# Nanobody substitutions against flagellar protein FlaF

The target is flagellar protein FlaF from Hyphomicrobiales.

Target sequence: MQHGHNAYASAARTNQSVVSPRELEASLLIKAAARLQSIADEWATRERELDDALGYNRKLWTLLVSAVVAEDNLLPIGIKTNIISLANFIFNQTFKIAASPTPQSLAVLIGINREIAAGLRNR

Starting nanobody, numbered sequentially rather than by an antibody scheme: QLQLVESGGGLVQAGGSLRLSCTASGSSDTWGWFRQGPGKEREFVAVIYWLLDENYYVDSVKGRFTISRDNAKNTLYLQMNSLKSEDTAVYYCAAAPGEILMMGYWGKGTRVTVSS

Modelled complex:
Amino acid sequence: MQHGHNAYASAARTNQSVVSPRELEASLLIKAAARLQSIADEWATRERELDDALGYNRKLWTLLVSAVVAEDNLLPIGIKTNIISLANFIFNQTFKIAASPTPQSLAVLIGINREIAAGLRNR
Amino acid sequence: QLQLVESGGGLVQAGGSLRLSCTASGSSDTWGWFRQGPGKEREFVAVIYWLLDENYYVDSVKGRFTISRDNAKNTLYLQMNSLKSEDTAVYYCAAAPGEILMMGYWGKGTRVTVSS
């Protein structure tokens, strides 16, 4: 059933057609990037949301690392290594941003998320 | 190795309800339910991303099925309401590292049959 109280809000939170974990994870990366972009665009009024948005993105990358370090993950070792290296960069950059936040500093996190999401969808 | 054991399957009439359970030998941040109907490919049903506090469902079950977790028991649930004959399938619990092609750990499955 697609109906009920708050059906539109529920559809907005879950309205993406999900046929695989890969596609869902790509959409989560895009969602995290979009939130960071909105904060950067509206810095004067939304900077207070930055810690939560950075936290979400860090949790998402923690999830991706957990996936590639699992013993039965079938991805080529080069791809796994690249994801781990990117995650380390993301974590370090997130720390630097939290210590000295500017709207321009979000661009690199946003870009990486978008690039990885595109890679997950296209290969 | 993470091991998963499903239970709660059975025969139920259309419009009825069932609760599936999946007990794990350890914890995972990502859990899901998949199903395979007669003559069909295995399909995604629901996933919980515990670390993100987010749940997602395939469109055909939204509003009828609820995925949930009991951390103290390492148990994943699927509450299935308003069941339809199209929900007839073997339901598999899965725990996955995420995106990487396939869920890495799978249960043996529990059969759900929705009659008439």
């Amino acid at each position: 059933m697609q109906h009920g109280h708050n059906a539109y809000a529920s559809a907005a939170r879950t309205n993406q057609s999900v046929v695989s974990p890969r596609e869902l994870e790509a959409s989560l990366l895009i969602k995290a990037a979009a939130r960071l972009q909105s904060i950067a665009d509206e810095w004067a009024t939304r900077e207070r949301e930055l810690d939560d948005a950075l936290g979400y993105n860090r949790k998402l990358w923690t999830l991706l690392v957990s996936a590639v370090v699992a013993e039965d993950n079938l991805l080529p070792i080069g791809i796994k290594t690249n994801i781990i290296s990117l995650a380390n960069f993301i974590f370090n950059q997130t720390f630097k941003i939290a210590a000295s936040p500017t709207p321009q500093s979000l661009a690199v996190l946003i870009g990486i998320n978008r690039e990885i999401a595109a890679g997950l969808r296209n290969r | 190795q993470l091991q998963l054991v499903e239970s709660g399957g059975g025969l139920v009439q259309a419009g009825g309800s069932l609760r599936l359970s999946c007990t794990a030998s350890g914890s995972s941040d990502t859990w899901g339910w998949f199903r395979q109907g007669p003559g069909k490919e295995r399909e995604f049903v629901a996933v919980i991303y515990w670390l993100l506090d987010e749940n997602y469902y395939v469109d055909s079950v939204k509003g009828r099925f609820t995925i949930s977790r009991d951390n103290a028991k390492n148990t994943l649930y699927l509450q299935m309401n308003s069941l339809k004959s199209e929900d007839t399938a073997v339901y598999y619990c899965a725990a996955a590292p995420g995106e990487i092609l396939m869920m890495g750990y799978w249960g043996k499955g529990t059969r759900v049959t929705v009659s008439s």

However plausible they seem, all structures and binding effects described here are computed predictions, not measurements.

## L51Y

Q: What does L51Y, in the binder's CDR2 loop, do?

A: It is predicted to diminish binding greatly. Leucine rests against K59 and T62 on a target helix, whereas the mutant cannot be placed reliably. Tyrosine may be too bulky there. The starting design remains the parent sequence.

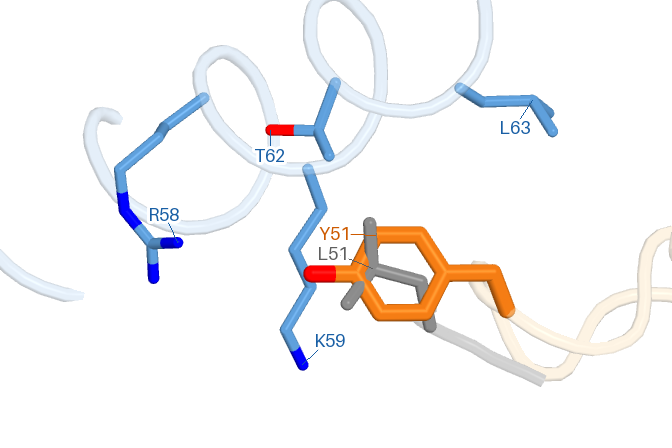
L51Y with target R58, K59, T62 and L63; close-ups show the old side chain in gray, the new in orange and target residues in blue. In every panel, a dashed line is a polar contact in that particular model; the text goes by what most predictions agree on, which may be fewer bonds.

## W31M and I100L

Q: How does the binder fare with W31M in CDR1 and I100L in CDR3?

A: A large boost in binding is predicted, and this mutant becomes the parent sequence. Position 31 has no consistent target contact before or after. I100 touches target V68, while L100, in a shifted pose, meets target E25, L64 and L120. Binder L101 also gains a backbone hydrogen bond to target E25. Leucine's shape may suit these helices better, but neither substitution is tested alone.

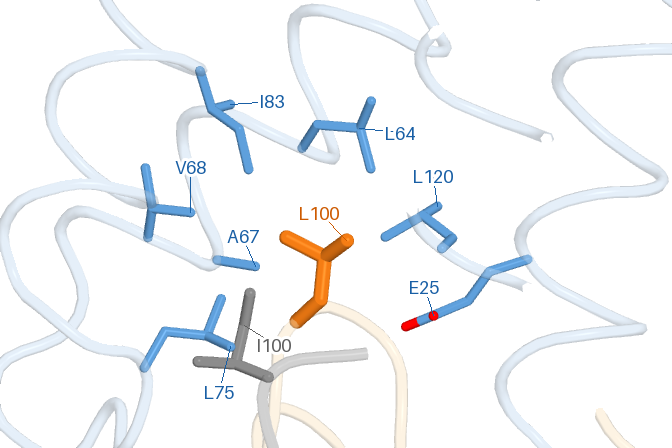
I100L with target E25, L64, A67, V68, L75, I83 and L120.

## L100K

Q: What happens when L100K adds a positive charge to CDR3?

A: Binding is predicted to diminish sharply. Leucine lies against target E25, L64 and L120, but lysine yields no dependable pose. Burying a charge beside the target's leucines is probably costly.

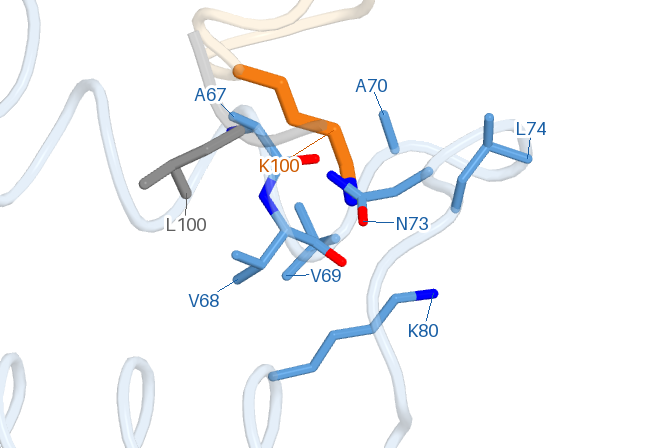
L100K, laid onto the parent's pose, with target A67, V68, V69, A70, N73, L74 and K80.

## M102G

Q: What follows when M102G removes a CDR3 side chain?

A: The substitution is predicted to diminish binding. Methionine touches target P21 and R22, while glycine makes no lasting contact. The pose moves, separating binder P97 from target A67 and binder L100 from target E25. A side chain here may help seat the loop.

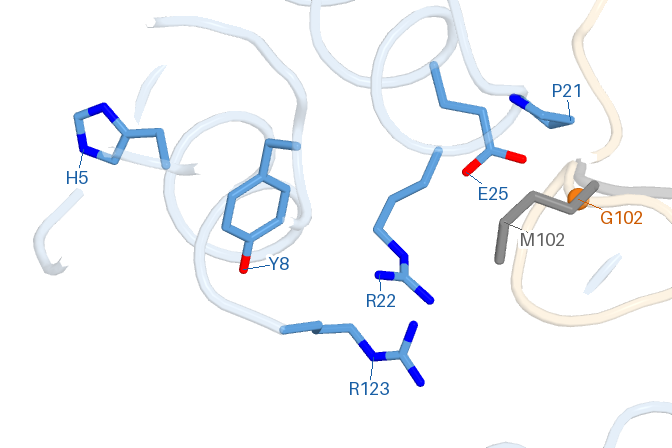
M102G with target H5, Y8, P21, R22, E25 and R123.

## M102E

Q: What about an acidic residue at the same position, M102E?

A: It is predicted to boost binding and joins the parent sequence. In an altered pose, glutamate gives up target P21 but stays against R22, forming salt bridges with target R22 and R123. These attractions plausibly outweigh repulsion from nearby target E25.

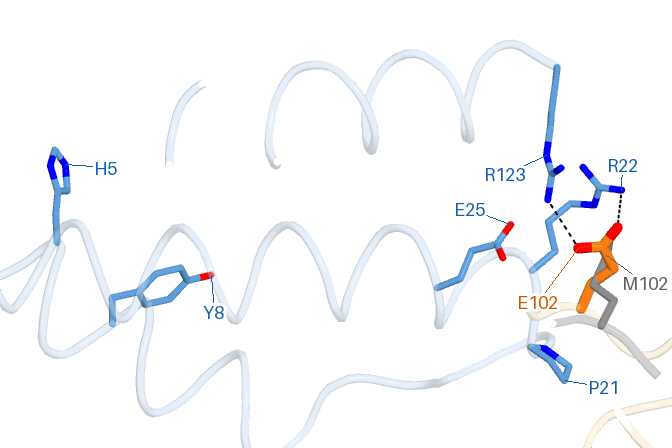
M102E with target H5, Y8, P21, R22, E25 and R123.

## V47T and L100N

Q: How do V47T, just before CDR2, and L100N affect the binder?

A: Together they are predicted to diminish binding greatly. In the parent, V47 only grazes target L24, while L100 contacts target E25 and L75. The mutant has no trustworthy pose. Both substitutions make nonpolar positions polar, and either could be responsible.

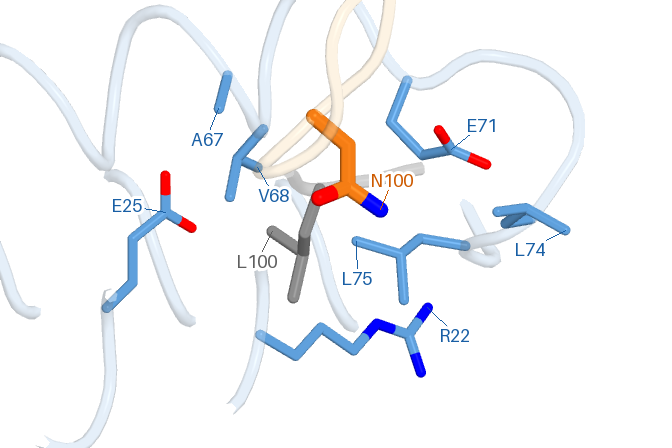
L100N with target R22, E25, A67, V68, E71, L74 and L75.

## Y56E

Q: What is the effect of Y56E, at the edge of the binder's CDR2?

A: Predicted binding diminishes steeply. Tyrosine covers target L24 and L28 and hydrogen-bonds to target K31. Glutamate forms a salt bridge with that lysine but leaves both leucines, and binder F34 loses target P21. The charge pair apparently cannot replace the ring's hydrophobic contact.

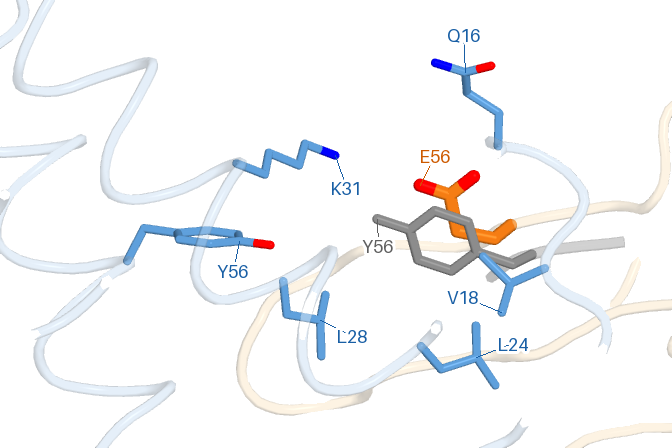
Binder Y56E with target Q16, V18, L24, L28, K31 and Y56.

## L101G

Q: How does the CDR3 mutant L101G compare with the parent sequence?

A: Its predicted binding is greatly diminished. Glycine keeps the backbone hydrogen bond to target E25 but loses leucine's packing against target E25, L63 and L64. This suggests that the side chain matters even with the backbone bond intact.

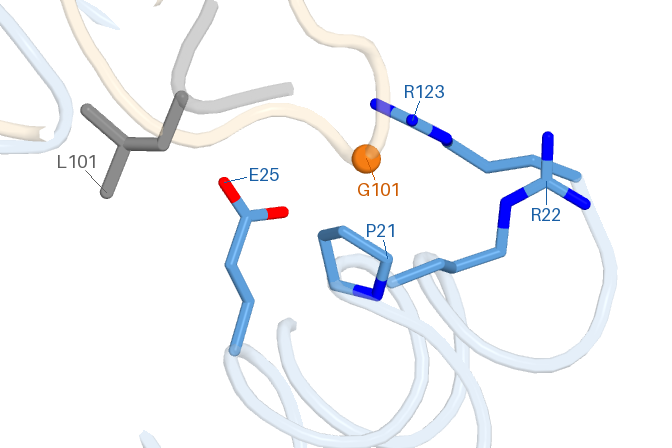
L101G, with the parent laid onto the new pose, near target P21, R22, E25 and R123.

## L101A

Q: What does a methyl side chain do there, in L101A?

A: This is also predicted to diminish binding severely. The binder shifts, and alanine merely brushes target A67 and N73, losing leucine's contacts with target E25, L63 and L64. It is probably too short to fill the same space.

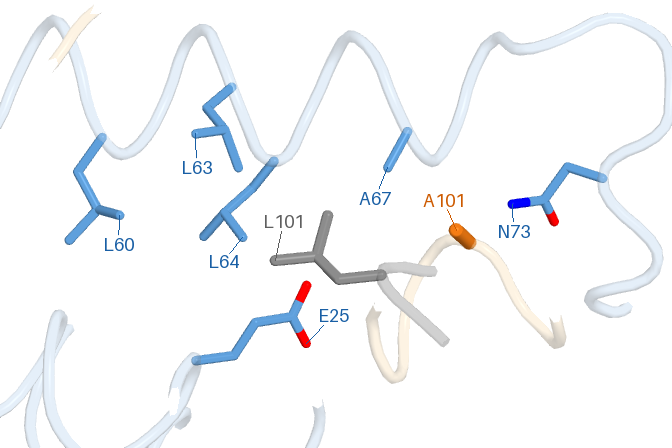
L101A with target E25, L60, L63, L64, A67 and N73.

## L51Q and M103L

Q: What comes of pairing L51Q in CDR2 with M103L in CDR3?

A: The pair is predicted to diminish binding greatly. L51 sits against target K59, T62 and L63, whereas glutamine only skims K59 and L63. As the pose changes, position 103 moves from target P21 to N73 and L74. Lost hydrophobic contact at 51 is a plausible cause, but the two effects cannot be separated.

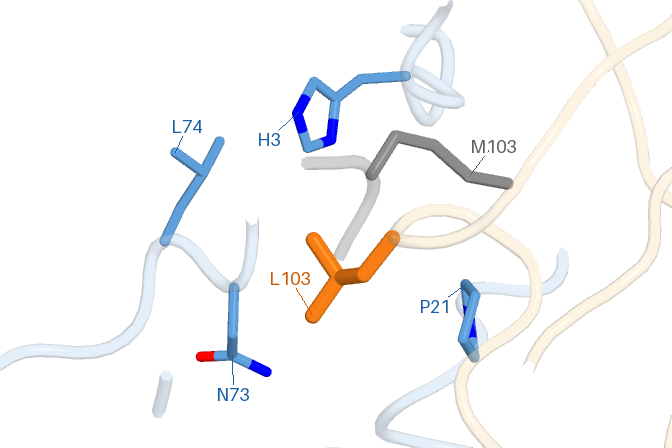
M103L with target H3, P21, N73 and L74.

## L101V

Q: How does a different branched side chain fare in L101V?

A: Binding is expected to diminish sharply. In a shifted pose, valine hardly reaches target R22, and leucine's backbone bond to target E25 and packing with E25, L63 and L64 are gone. Hydrophobicity alone seems insufficient without leucine's length and shape.

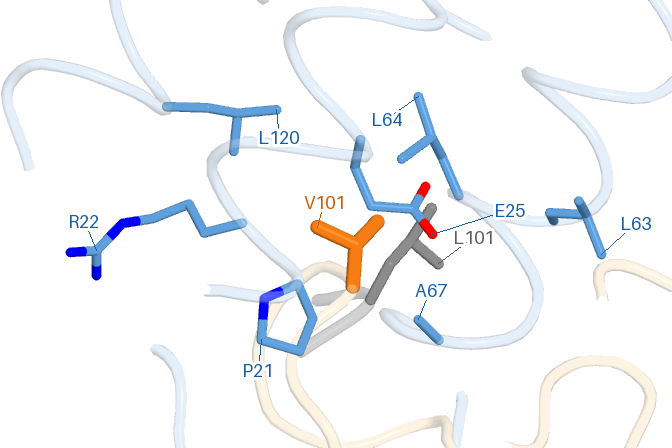
L101V with target P21, R22, E25, L63, L64, A67 and L120.

## L101Q

Q: And what does the amide side chain of L101Q do?

A: It is predicted to diminish binding greatly, and no reliable complex emerges. Glutamine has the reach, but its polar tip is probably a poor replacement for leucine beside target L63 and L64.

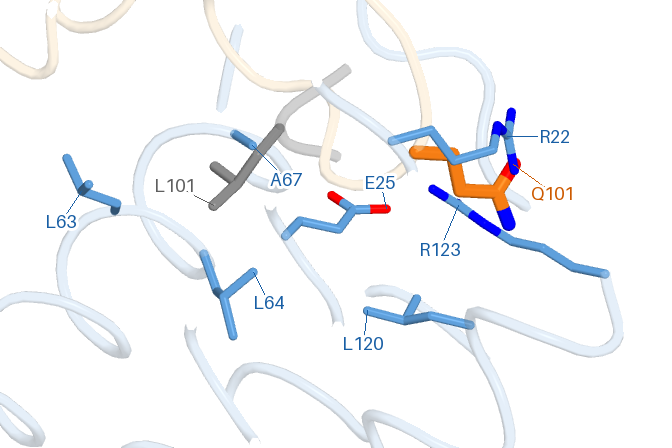
L101Q, laid onto the parent's pose, with target R22, E25, L63, L64, A67, L120 and R123.

## L100W

Q: What happens when L100W brings a large aromatic ring into CDR3?

A: The prediction is for much diminished binding. Tryptophan trades leucine's contacts with target E25 and L75 for target I83 and L120. Those new partners are hydrophobic, so the contacts alone do not explain the loss.

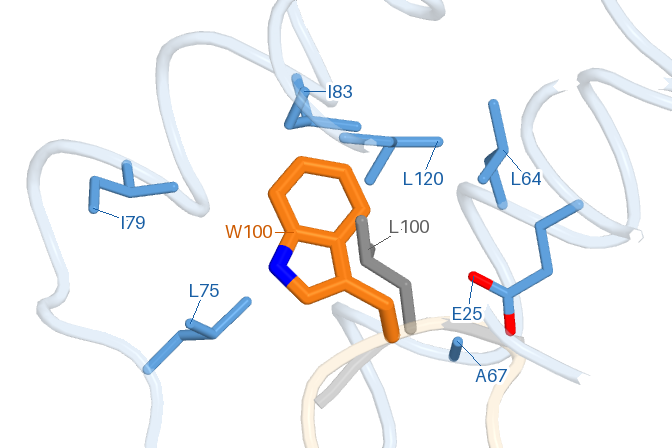
L100W with target E25, L64, A67, L75, I79, I83 and L120.

## E102F and M103Q

Q: How do the adjacent CDR3 substitutions E102F and M103Q perform?

A: They are predicted to diminish binding severely. Phenylalanine touches target E25 but cannot form glutamate's salt bridges to target R22 and R123. Position 103 moves from target P21 to N73. Losing the charge pairs may contribute, though neither substitution is isolated.

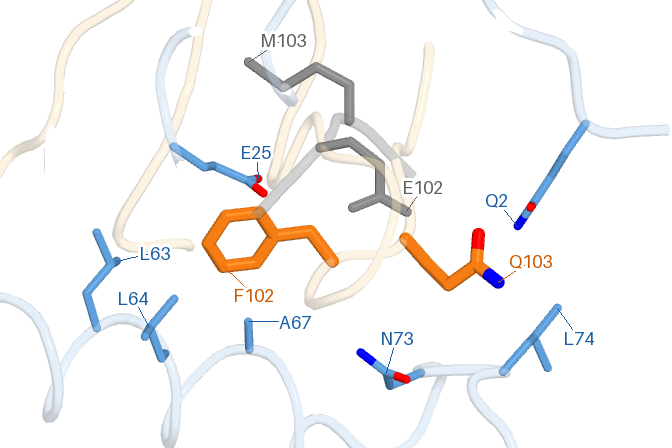
E102F and M103Q, with the parent laid onto the new pose, near target Q2, E25, L63, L64, A67, N73 and L74.

## E99Y

Q: What results from E99Y, which makes an acidic CDR3 position aromatic?

A: Predicted binding diminishes. Glutamate touches target L75, makes a backbone hydrogen bond to target N73 and forms a salt bridge with target R123. Tyrosine instead meets target E25, L64 and L120 in a shifted pose. The ring may fit too awkwardly to repay what is lost.

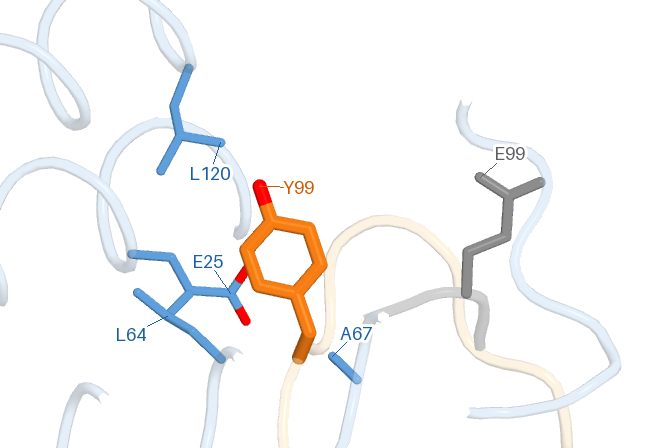
E99Y, with the parent laid onto the new pose, near target E25, L64, A67 and L120.

## Y105N

Q: What does Y105N do at the end of CDR3?

A: It is predicted to leave binding essentially unchanged and is not carried forward. Tyrosine hydrogen-bonds to D72 in a target loop, while asparagine has no persistent contact. That bond appears to contribute little.

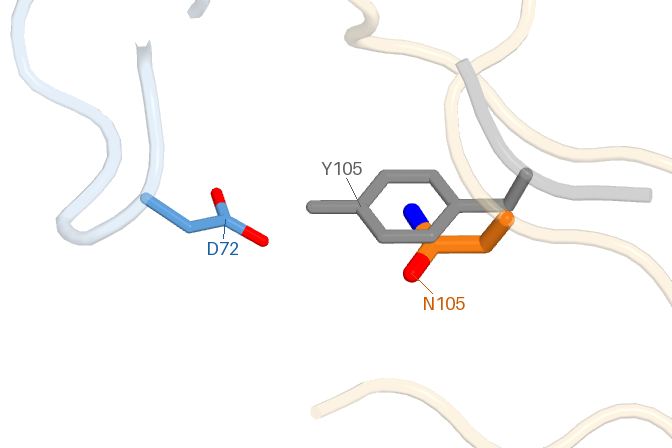
Y105N with target D72.

## E99L

Q: How does an aliphatic side chain fare in E99L?

A: It is predicted to boost binding, and the mutant becomes the parent sequence. Leucine gives up glutamate's links to target N73, L75 and R123, nestling against target E25, L63 and L64 with a backbone-to-backbone hydrogen bond to L63. Binder L101 loses its hydrogen bond to target E25, while binder Y49 gains one. Leucine may fit this largely nonpolar patch more snugly than tyrosine does.

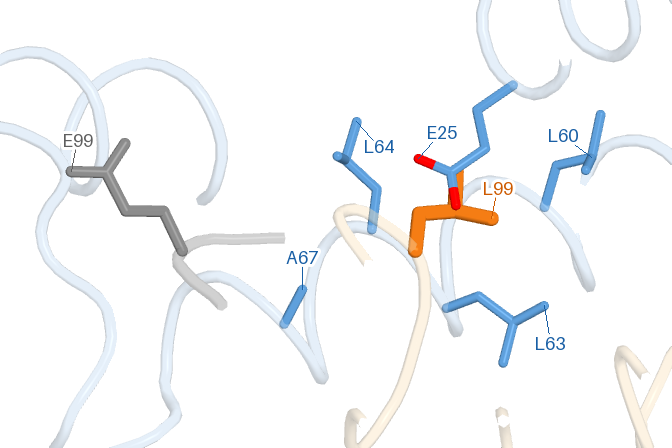
E99L, with the parent laid onto the new pose, near target E25, L60, L63, L64 and A67.

## D29Y

Q: What is the effect of D29Y in CDR1?

A: Binding is predicted to diminish. Both side chains lie against target L63, and binder L99 even gains contact with target L60, so the contacts leave this result unexplained.

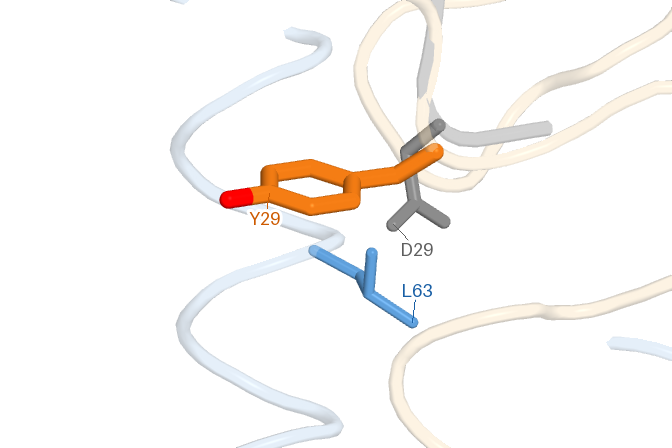
D29Y with target L63.

## L100Y

Q: How does L100Y behave with leucine now at binder position 99?

A: It is predicted to diminish binding greatly. Tyrosine keeps the backbone hydrogen bond to target E25, but its packing moves from target L64 and A67 to P21 and E25. The binder repositions, with its Y49 losing target E25 and its M103 losing target L75. As with tryptophan, the ring may be too large.

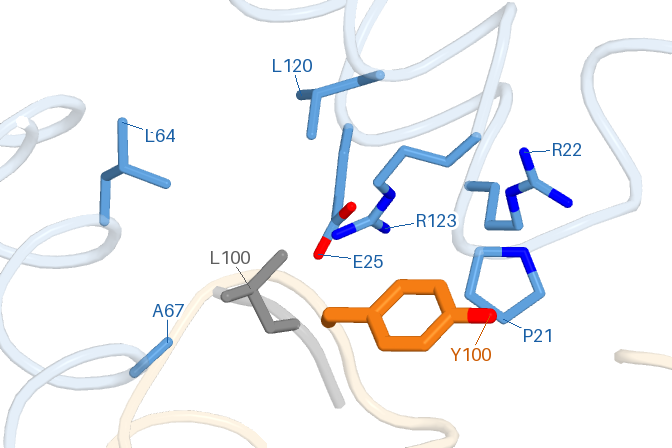
L100Y with target P21, R22, E25, L64, A67, L120 and R123.

## What FlaF wants from a binder

The best design overall carries W31M, E99L, I100L and M102E. Together they are predicted to boost binding greatly over the start, and the interface is modelled with confidence.

Final sequence: QLQLVESGGGLVQAGGSLRLSCTASGSSDTMGWFRQGPGKEREFVAVIYWLLDENYYVDSVKGRFTISRDNAKNTLYLQMNSLKSEDTAVYYCAAAPGLLLEMGYWGKGTRVTVSS

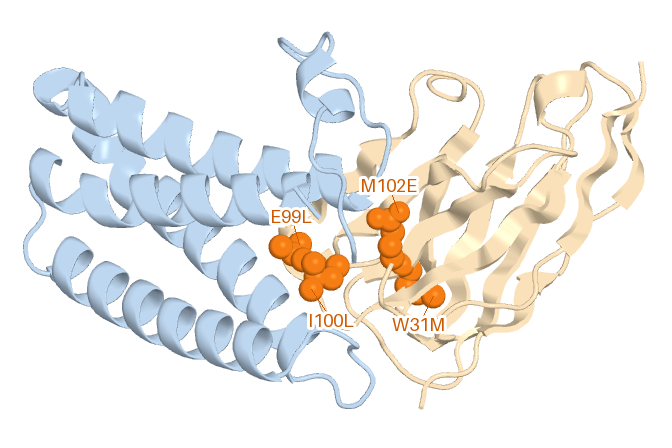
The final complex, with the target pale blue, the binder pale orange and side chains that differ from the start as orange spheres.

The predictions favor leucines against the target's helices. In CDR3, L99 and L100 together cover target L63, L64 and A67, with backbone hydrogen bonds to target L63 and E25. Binder L101, which ends up against target P21, outperforms every replacement tried. In CDR2, L51 and L52 lie along the target helix around K59 and L63.

Aromatic residues are favored where they cover target L24 and L28, as binder Y49 and Y56 do while hydrogen-bonding to target E25 and K31, respectively. Binder E54 adds a salt bridge to target K31, although Y49, L52 and E54 are never varied. Glutamate is preferred at binder position 102, perhaps because of the target's nearby arginines, but its salt bridges are absent from the final model.

The predictions argue against tyrosine at binder positions 29, 51 and 99, lysine or large rings at 100, smaller or polar residues at 101, glycine at 102, and trading the ring at 56 for a negative charge.